The target is a bacterial BolA family transcriptional regulator.

Target sequence: MASKKLKQKIYDSLKSGYFSETTDLVDVSDGFDDLVHVVIVSRKFDGKLARERHNLIWSELTKQLSNEEWGHVSLSIGASPEDVKTL

Starting minibinder sequence: MIEILRFAADALEQYIVKHGEDLSPEEILERVISAVAEEFGISEERARKIVKFVVKEVAEWMKENRKEDLYPAGFYEKLQEIFDVVEAEQ

Computed backbone of the complex, before any changes:
Amino acid sequence: MASKKLKQKIYDSLKSGYFSETTDLVDVSDGFDDLVHVVIVSRKFDGKLARERHNLIWSELTKQLSNEEWGHVSLSIGASPEDVKTL
Amino acid sequence: MIEILRFAADALEQYIVKHGEDLSPEEILERVISAVAEEFGISEERARKIVKFVVKEVAEWMKENRKEDLYPAGFYEKLQEIFDVVEAEQ
Repeated sequence: MASKKLKQKIYDSLKSGYFSETTDLVDVSDGFDDLVHVVIVSRKFDGKLARERHNLIWSELTKQLSNEEWGHVSLSIGASPEDVKTL
Repeated sequence: MIEILRFAADALEQYIVKHGEDLSPEEILERVISAVAEEFGISEERARKIVKFVVKEVAEWMKENRKEDLYPAGFYEKLQEIFDVVEAEQ
């Protein structure tokens, strides 16, 4: 399990930064070993390709966190509200 | 929905870690779908749509951000095989 402090810092970085809209949903959870998974639902992903969505998430993580900290993030999912509706 | 996406990604990862050397990509995919359907009380059809979305997102992300030391050997190869199964179902 990753530390609670690290998961909280990742969450705060995302939710206080680019993904700060009240309607933005951010989920930070444990992955394999001490890795971290990030899932975000945001209108900021509207009309974007998967690579673009991941780049938005990575841009925010690398601005806020050290290499060691964001290096724990082993996967991320960025979904628009429209993606969610089709599921 | 964000909870379902989180669970599906976790299940996909864990099943590859636990079973990647002894189950086919089709078998792993079906186990993940069943796990999602059971956990959230949704149809297998809906769980399949969700899991296929997650597989595509995770596989695309890991192509760009692969870090060799994060996972046991063979993890990324199995993930790619599962992605290929998902693409063939479309």

All structures and binding effects described here are predicted by computation, and none has been measured in a laboratory.

## Variant 1

The binder substitutions p.Val17Tyr/p.Val58Lys/p.Asn65Leu are predicted to diminish binding greatly relative to the starting design, which is retained. Tyr17 in helix 1 still meets target Phe32, and Leu65 in helix 3 still meets target Trp58. Lys58, also in helix 3, gives up target Ile77 and hydrogen-bonds to the target's Ser74 backbone. Its charge may be poorly accommodated beside nonpolar target Leu75, although this effect is not isolated.

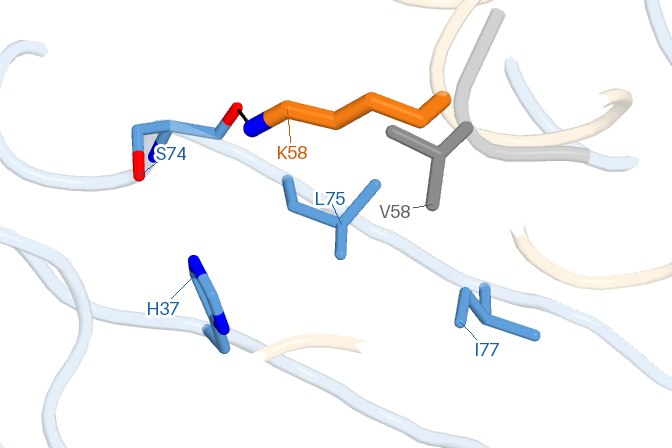
The p.Val58Lys site, with the old side chain in gray, the new one in orange, and target His37, Ser74, Leu75 and Ile77 in blue. Dashes in these pictures mark polar contacts in a single prediction; some don't hold up in repeat predictions, and the text doesn't count them.

## Variant 2

The combination p.Ile2Glu/p.Trp61Phe/p.Tyr71Pro ranks far worse than the starting design. In helix 1, Ile2 covers a strand surface including target Leu25, Val39 and Val41, which Glu2 only grazes. Phe61 preserves most of the tryptophan's contacts from helix 3, but Pro71, in the following loop, loses the hydrogen bond to target Ser74 and nearly all packing. Lost nonpolar coverage at binder positions 2 and 71 is a plausible cause.

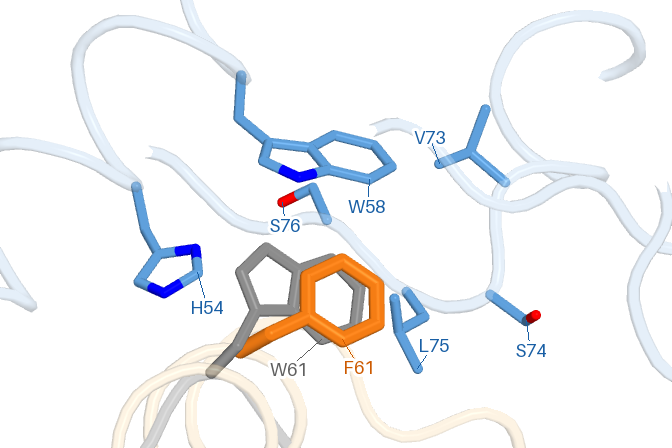
The p.Trp61Phe site with target His54, Trp58, Val73, Ser74, Leu75 and Ser76.

## Variant 3

On its own, p.Glu13His is computed to be strongly unfavorable. From helix 1, Glu13 hydrogen-bonds to target His37 and the backbone of target Phe32. His13 rests against target His37 and Leu75 but makes neither bond. A new hydrogen bond from binder Asp10 to target His37 apparently cannot compensate.

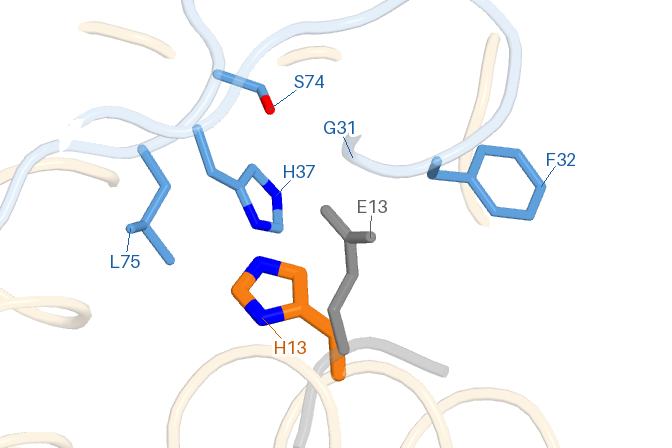
The p.Glu13His site with target Gly31, Phe32, His37, Ser74 and Leu75.

## Variant 4

With p.Tyr15Glu, predicted binding is essentially unchanged, and the substitution is not kept. Neither side chain at this helix 1 position makes a persistent target contact, which probably explains why such different chemistry is tolerated.

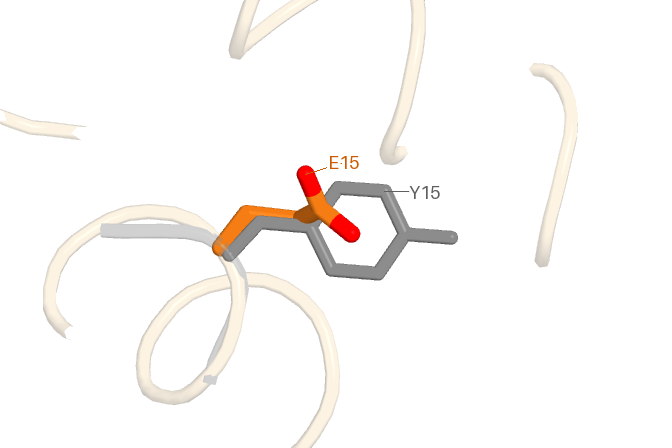
The p.Tyr15Glu site, with no target residue near enough to be drawn.

## Variant 5

Together, p.Glu13Lys/p.Phe53Tyr/p.Leu70Ala are predicted to destabilize the complex severely. Originally, Phe53 in helix 3 contacts target Ala79, Asp83 and Leu87, and loop residue Leu70 contacts target Leu35. The altered binder cannot be placed reliably, so its contacts are unknown. Lysine cannot accept hydrogen bonds as Glu13 can, which may contribute.

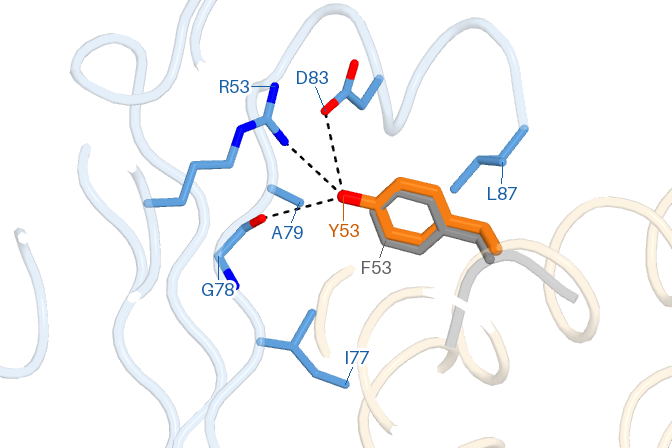
The p.Phe53Tyr site with target Arg53, Ile77, Gly78, Ala79, Asp83 and Leu87.

## Variant 6

The p.Val58Ala variant ranks about level with the starting design and is not carried forward. Alanine keeps target Leu75 but no longer reaches target Ile77, while binder Met62 loses its contact with that leucine. These particular contacts therefore appear dispensable.

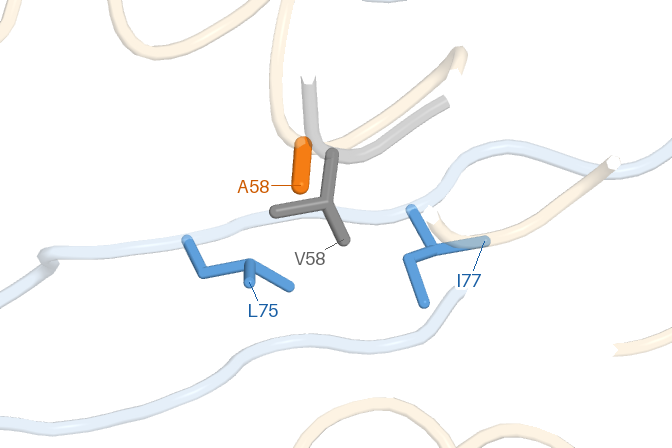
The p.Val58Ala site with target Leu75 and Ile77.

## Variant 7

Introducing p.Glu13Met is predicted to diminish binding sharply. Methionine lies against target Phe32 but forms neither of glutamate's hydrogen bonds, and the binder loop loses contacts at Tyr71 and Pro72. Binder Asp10 again bonds to target His37. As with histidine, packing at position 13 seems a poor replacement for the carboxylate.

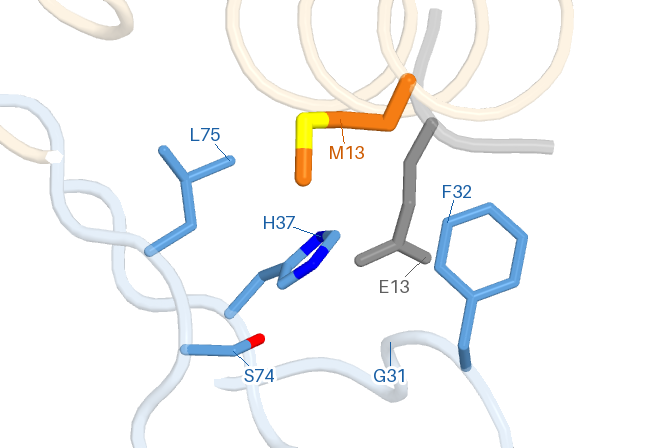
The p.Glu13Met site with target Gly31, Phe32, His37, Ser74 and Leu75.

## Variant 8

The set p.Asp10Phe/p.Phe53Ile/p.Val58Ile is computed to be unfavorable. Phe10 in helix 1 gains target Gly31, but Ile53 loses target Ala79 and Asp83, and Ile58 loses target Ile77. The salt bridge between binder Glu57 and target Arg53 also disappears. Helix 3 may sit less snugly, though no single substitution can be blamed.

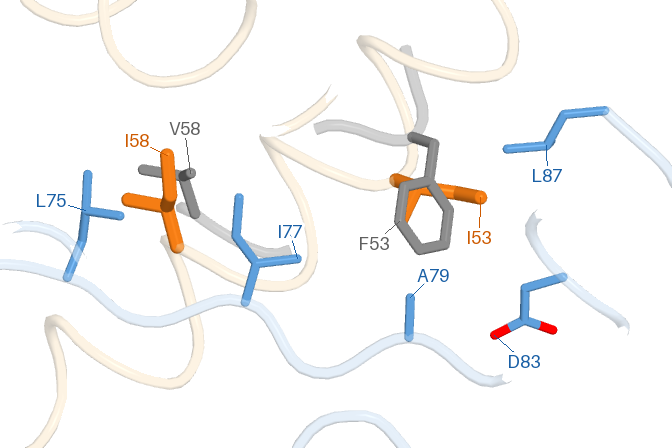
The p.Phe53Ile/p.Val58Ile sites with target Leu75, Ile77, Ala79, Asp83 and Leu87.

## Variant 9

Alone, p.Tyr71His ranks far worse than the starting design. Tyr71 nestles against target Phe32, Leu35 and Ser74 and hydrogen-bonds to the serine, whereas His71 holds no lasting contact. The smaller, more polar ring presumably cannot match tyrosine's combination of reach and nonpolar surface.

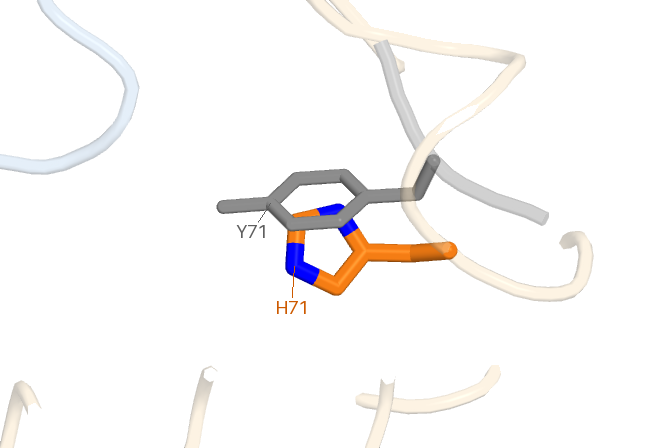
The p.Tyr71His site, with the old binder overlaid on the new pose and no target residue near enough to be drawn.

## Variant 10

Combining p.Met1Tyr/p.Tyr71His/p.Pro72Gln is predicted to destabilize the complex greatly. At the binder's N terminus, Tyr1 keeps target Val84 but loses target Leu87, and in the loop Gln72 loses proline's contact with target Phe32. Here His71 does reach target Phe32 and Leu35, but the hydrogen bond to target Ser74 is again absent. Given variant 9, histidine alone could account for the result.

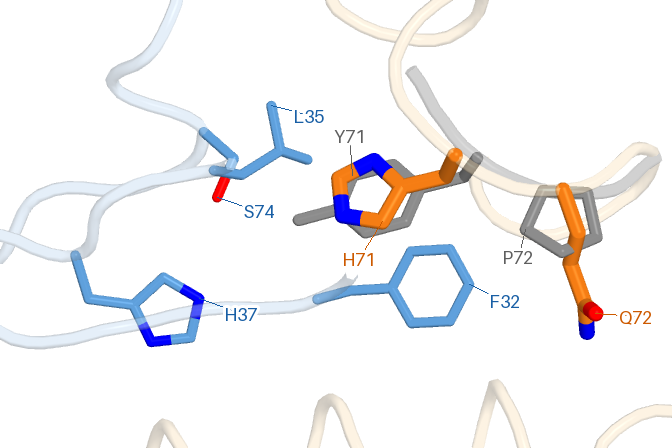
The p.Tyr71His/p.Pro72Gln sites with target Phe32, Leu35, His37 and Ser74.

## Variant 11

The substitutions p.Leu5Lys/p.Met62Phe/p.Asn65His are computed to be highly unfavorable. Binder Leu5, Met62 and Asn65 originally touch target Val39, Leu75 and Trp58, respectively. No dependable arrangement of the new complex emerges, so contacts cannot explain the outcome. One possible cost is the charge that Lys5 brings to a nonpolar contact on helix 1.

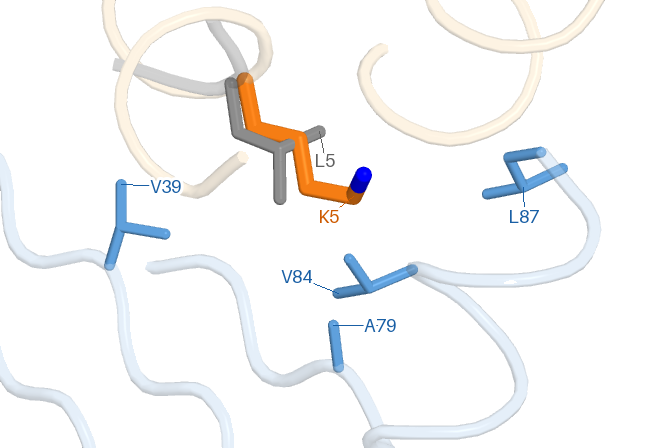
The p.Leu5Lys site with target Val39, Ala79, Val84 and Leu87.

## Variant 12

With p.Glu13Pro/p.Arg46Glu/p.Ile50Val, the binder ranks far worse. Pro13 lacks glutamate's hydrogen bonds and may distort helix 1. In helix 3, Glu46 forfeits arginine's bond to the backbone of target Leu87, a residue that position 50 only brushes before and after. Binder Tyr71 also loses its bond to target Ser74, so several missing polar anchors probably share responsibility.

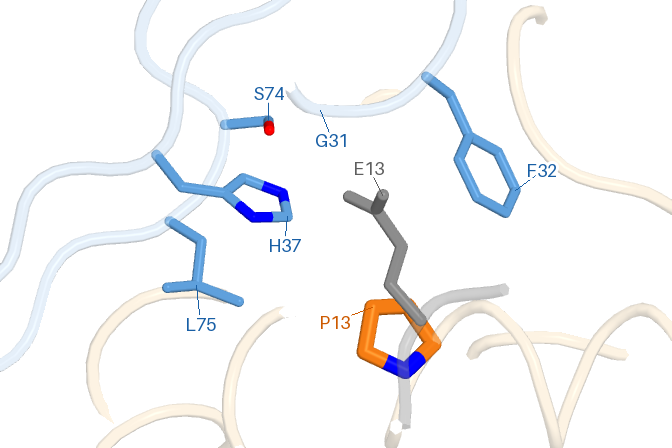
The p.Glu13Pro site with target Gly31, Phe32, His37, Ser74 and Leu75.

## Variant 13

The effect of p.Val17Ile is computed to be about neutral, so the starting sequence remains the best design so far. Both side chains lean on target Phe32, and the extra carbon seems to add little. Contacts from binder Glu64 and Asn65 to target His54 appear without improving the ranking.

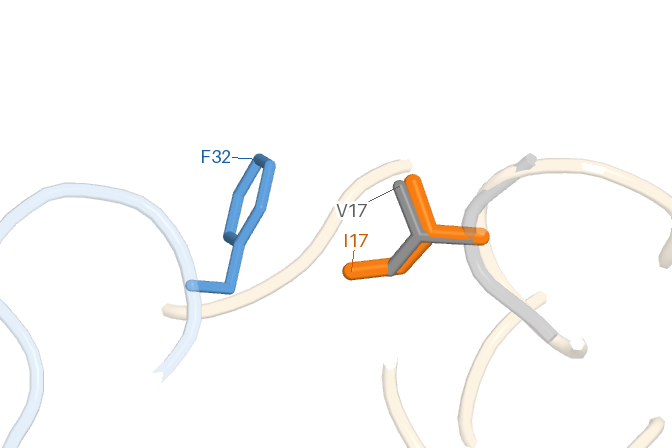
The p.Val17Ile site with target Phe32.

## Variant 14

Jointly, p.Ala9Ile/p.Asp10Gln/p.Glu64Gln are predicted to boost binding, and all three are carried forward as the best design so far. In helix 1, Ala9 touches only target Leu75, whereas Ile9 also reaches target His37 and Ile77. Gln10 turns aspartate's glancing contact into a hydrogen bond with the target's Asp30 backbone.

In helix 3, Glu64 scarcely reaches target Arg51, but Gln64 hydrogen-bonds to its backbone and to target His54 and Asn55. Unlike a carboxylate, an amide can donate as well as accept hydrogen bonds. Fuller packing and the new bonds may both help, but their contributions cannot be separated.

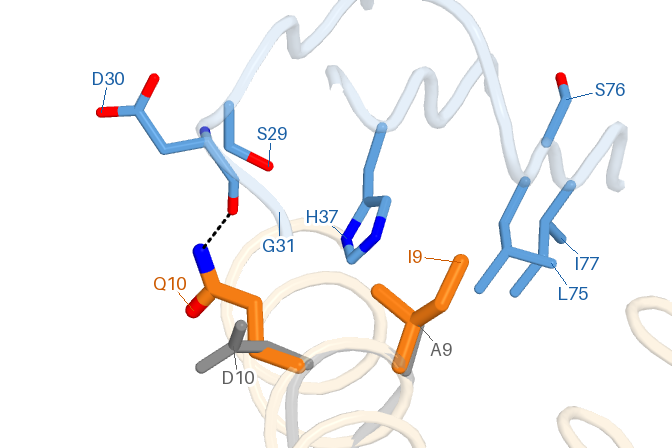
The p.Ala9Ile/p.Asp10Gln sites with target residues including Asp30, His37, Leu75 and Ile77.

## Variant 15

Added to variant 14, p.Asn65Phe is predicted to stabilize the complex and is kept in the new best design so far. Asn65 contacts target Trp58, while Phe65 spans both Trp58 and His54 of the target helix. Binder Gln64 also settles against that histidine. A broad aromatic face probably suits these neighboring rings better than a small amide does.

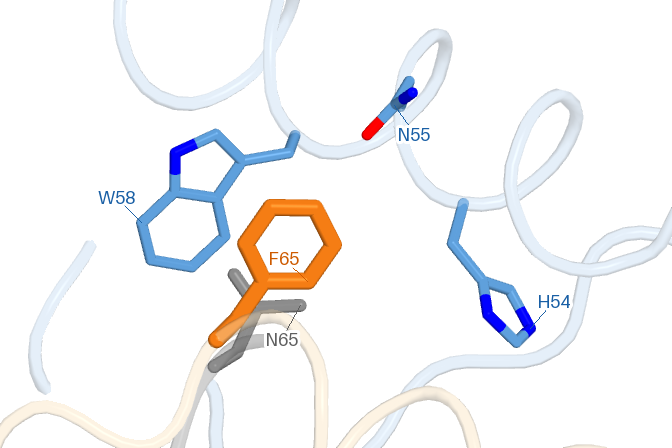
The p.Asn65Phe site with target His54, Asn55 and Trp58.

## Variant 16

Against variant 15, p.Arg46Tyr/p.Val54Ile/p.Gln64Trp ranks worse and is not retained. Tyr46 stays on target Leu87 without arginine's backbone hydrogen bond, and Ile54 in helix 3 keeps valine's contact with target Ile77. Trp64 touches target Arg51 but makes none of glutamine's hydrogen bonds. Exchanging polar bonds for aromatic bulk is a likely cost, although no substitution is tested separately.

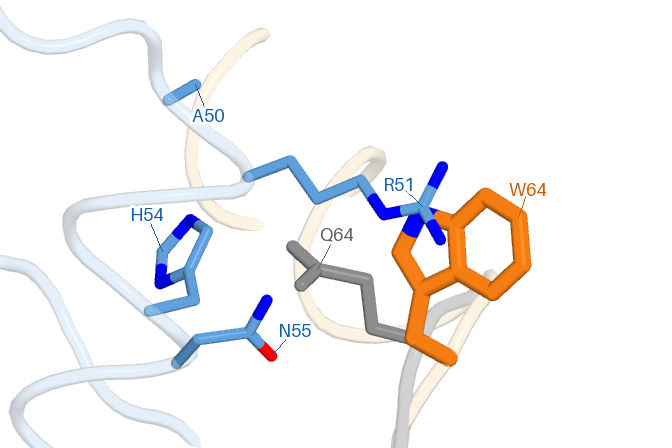
The p.Gln64Trp site with target Ala50, Arg51, His54 and Asn55.

## Final design and interface preferences

The best design overall is variant 15, which carries p.Ala9Ile/p.Asp10Gln/p.Glu64Gln/p.Asn65Phe. It ranks far better than the starting design, and its interface is predicted with confidence.

Final sequence: MIEILRFAIQALEQYIVKHGEDLSPEEILERVISAVAEEFGISEERARKIVKFVVKEVAEWMKQFRKEDLYPAGFYEKLQEIFDVVEAEQ

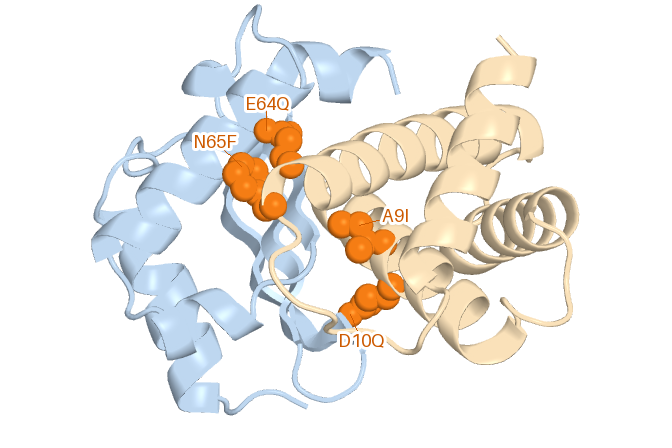
The whole final complex, with the target in pale blue, the binder in pale orange, and side chains that differ from the start as orange spheres.

The predictions favor nonpolar coverage of the target's strands, with binder Ile2 and Leu5 around target Val39, and binder Ile9, Phe53 and Trp61 around target Leu75 and Ile77. Along the target helix, they favor an aromatic ring at binder position 65, against target His54 and Trp58. Hydrogen-bonding amides at binder positions 10 and 64 are supported as a group with Ile9.

The clearest residues to preserve are binder Glu13, whose carboxylate engages target Phe32 and His37, and binder Tyr71, which combines ring packing with a hydrogen bond to target Ser74. The binder tolerates glutamate at 15, isoleucine at 17 and alanine at 58 without predicted gain. On the weaker evidence of combined substitutions, the predictions disfavor charges at nonpolar binder positions 2, 5 and 58, proline at 13 or 71, and replacements that sacrifice the hydrogen bonds of binder Arg46 and Gln64.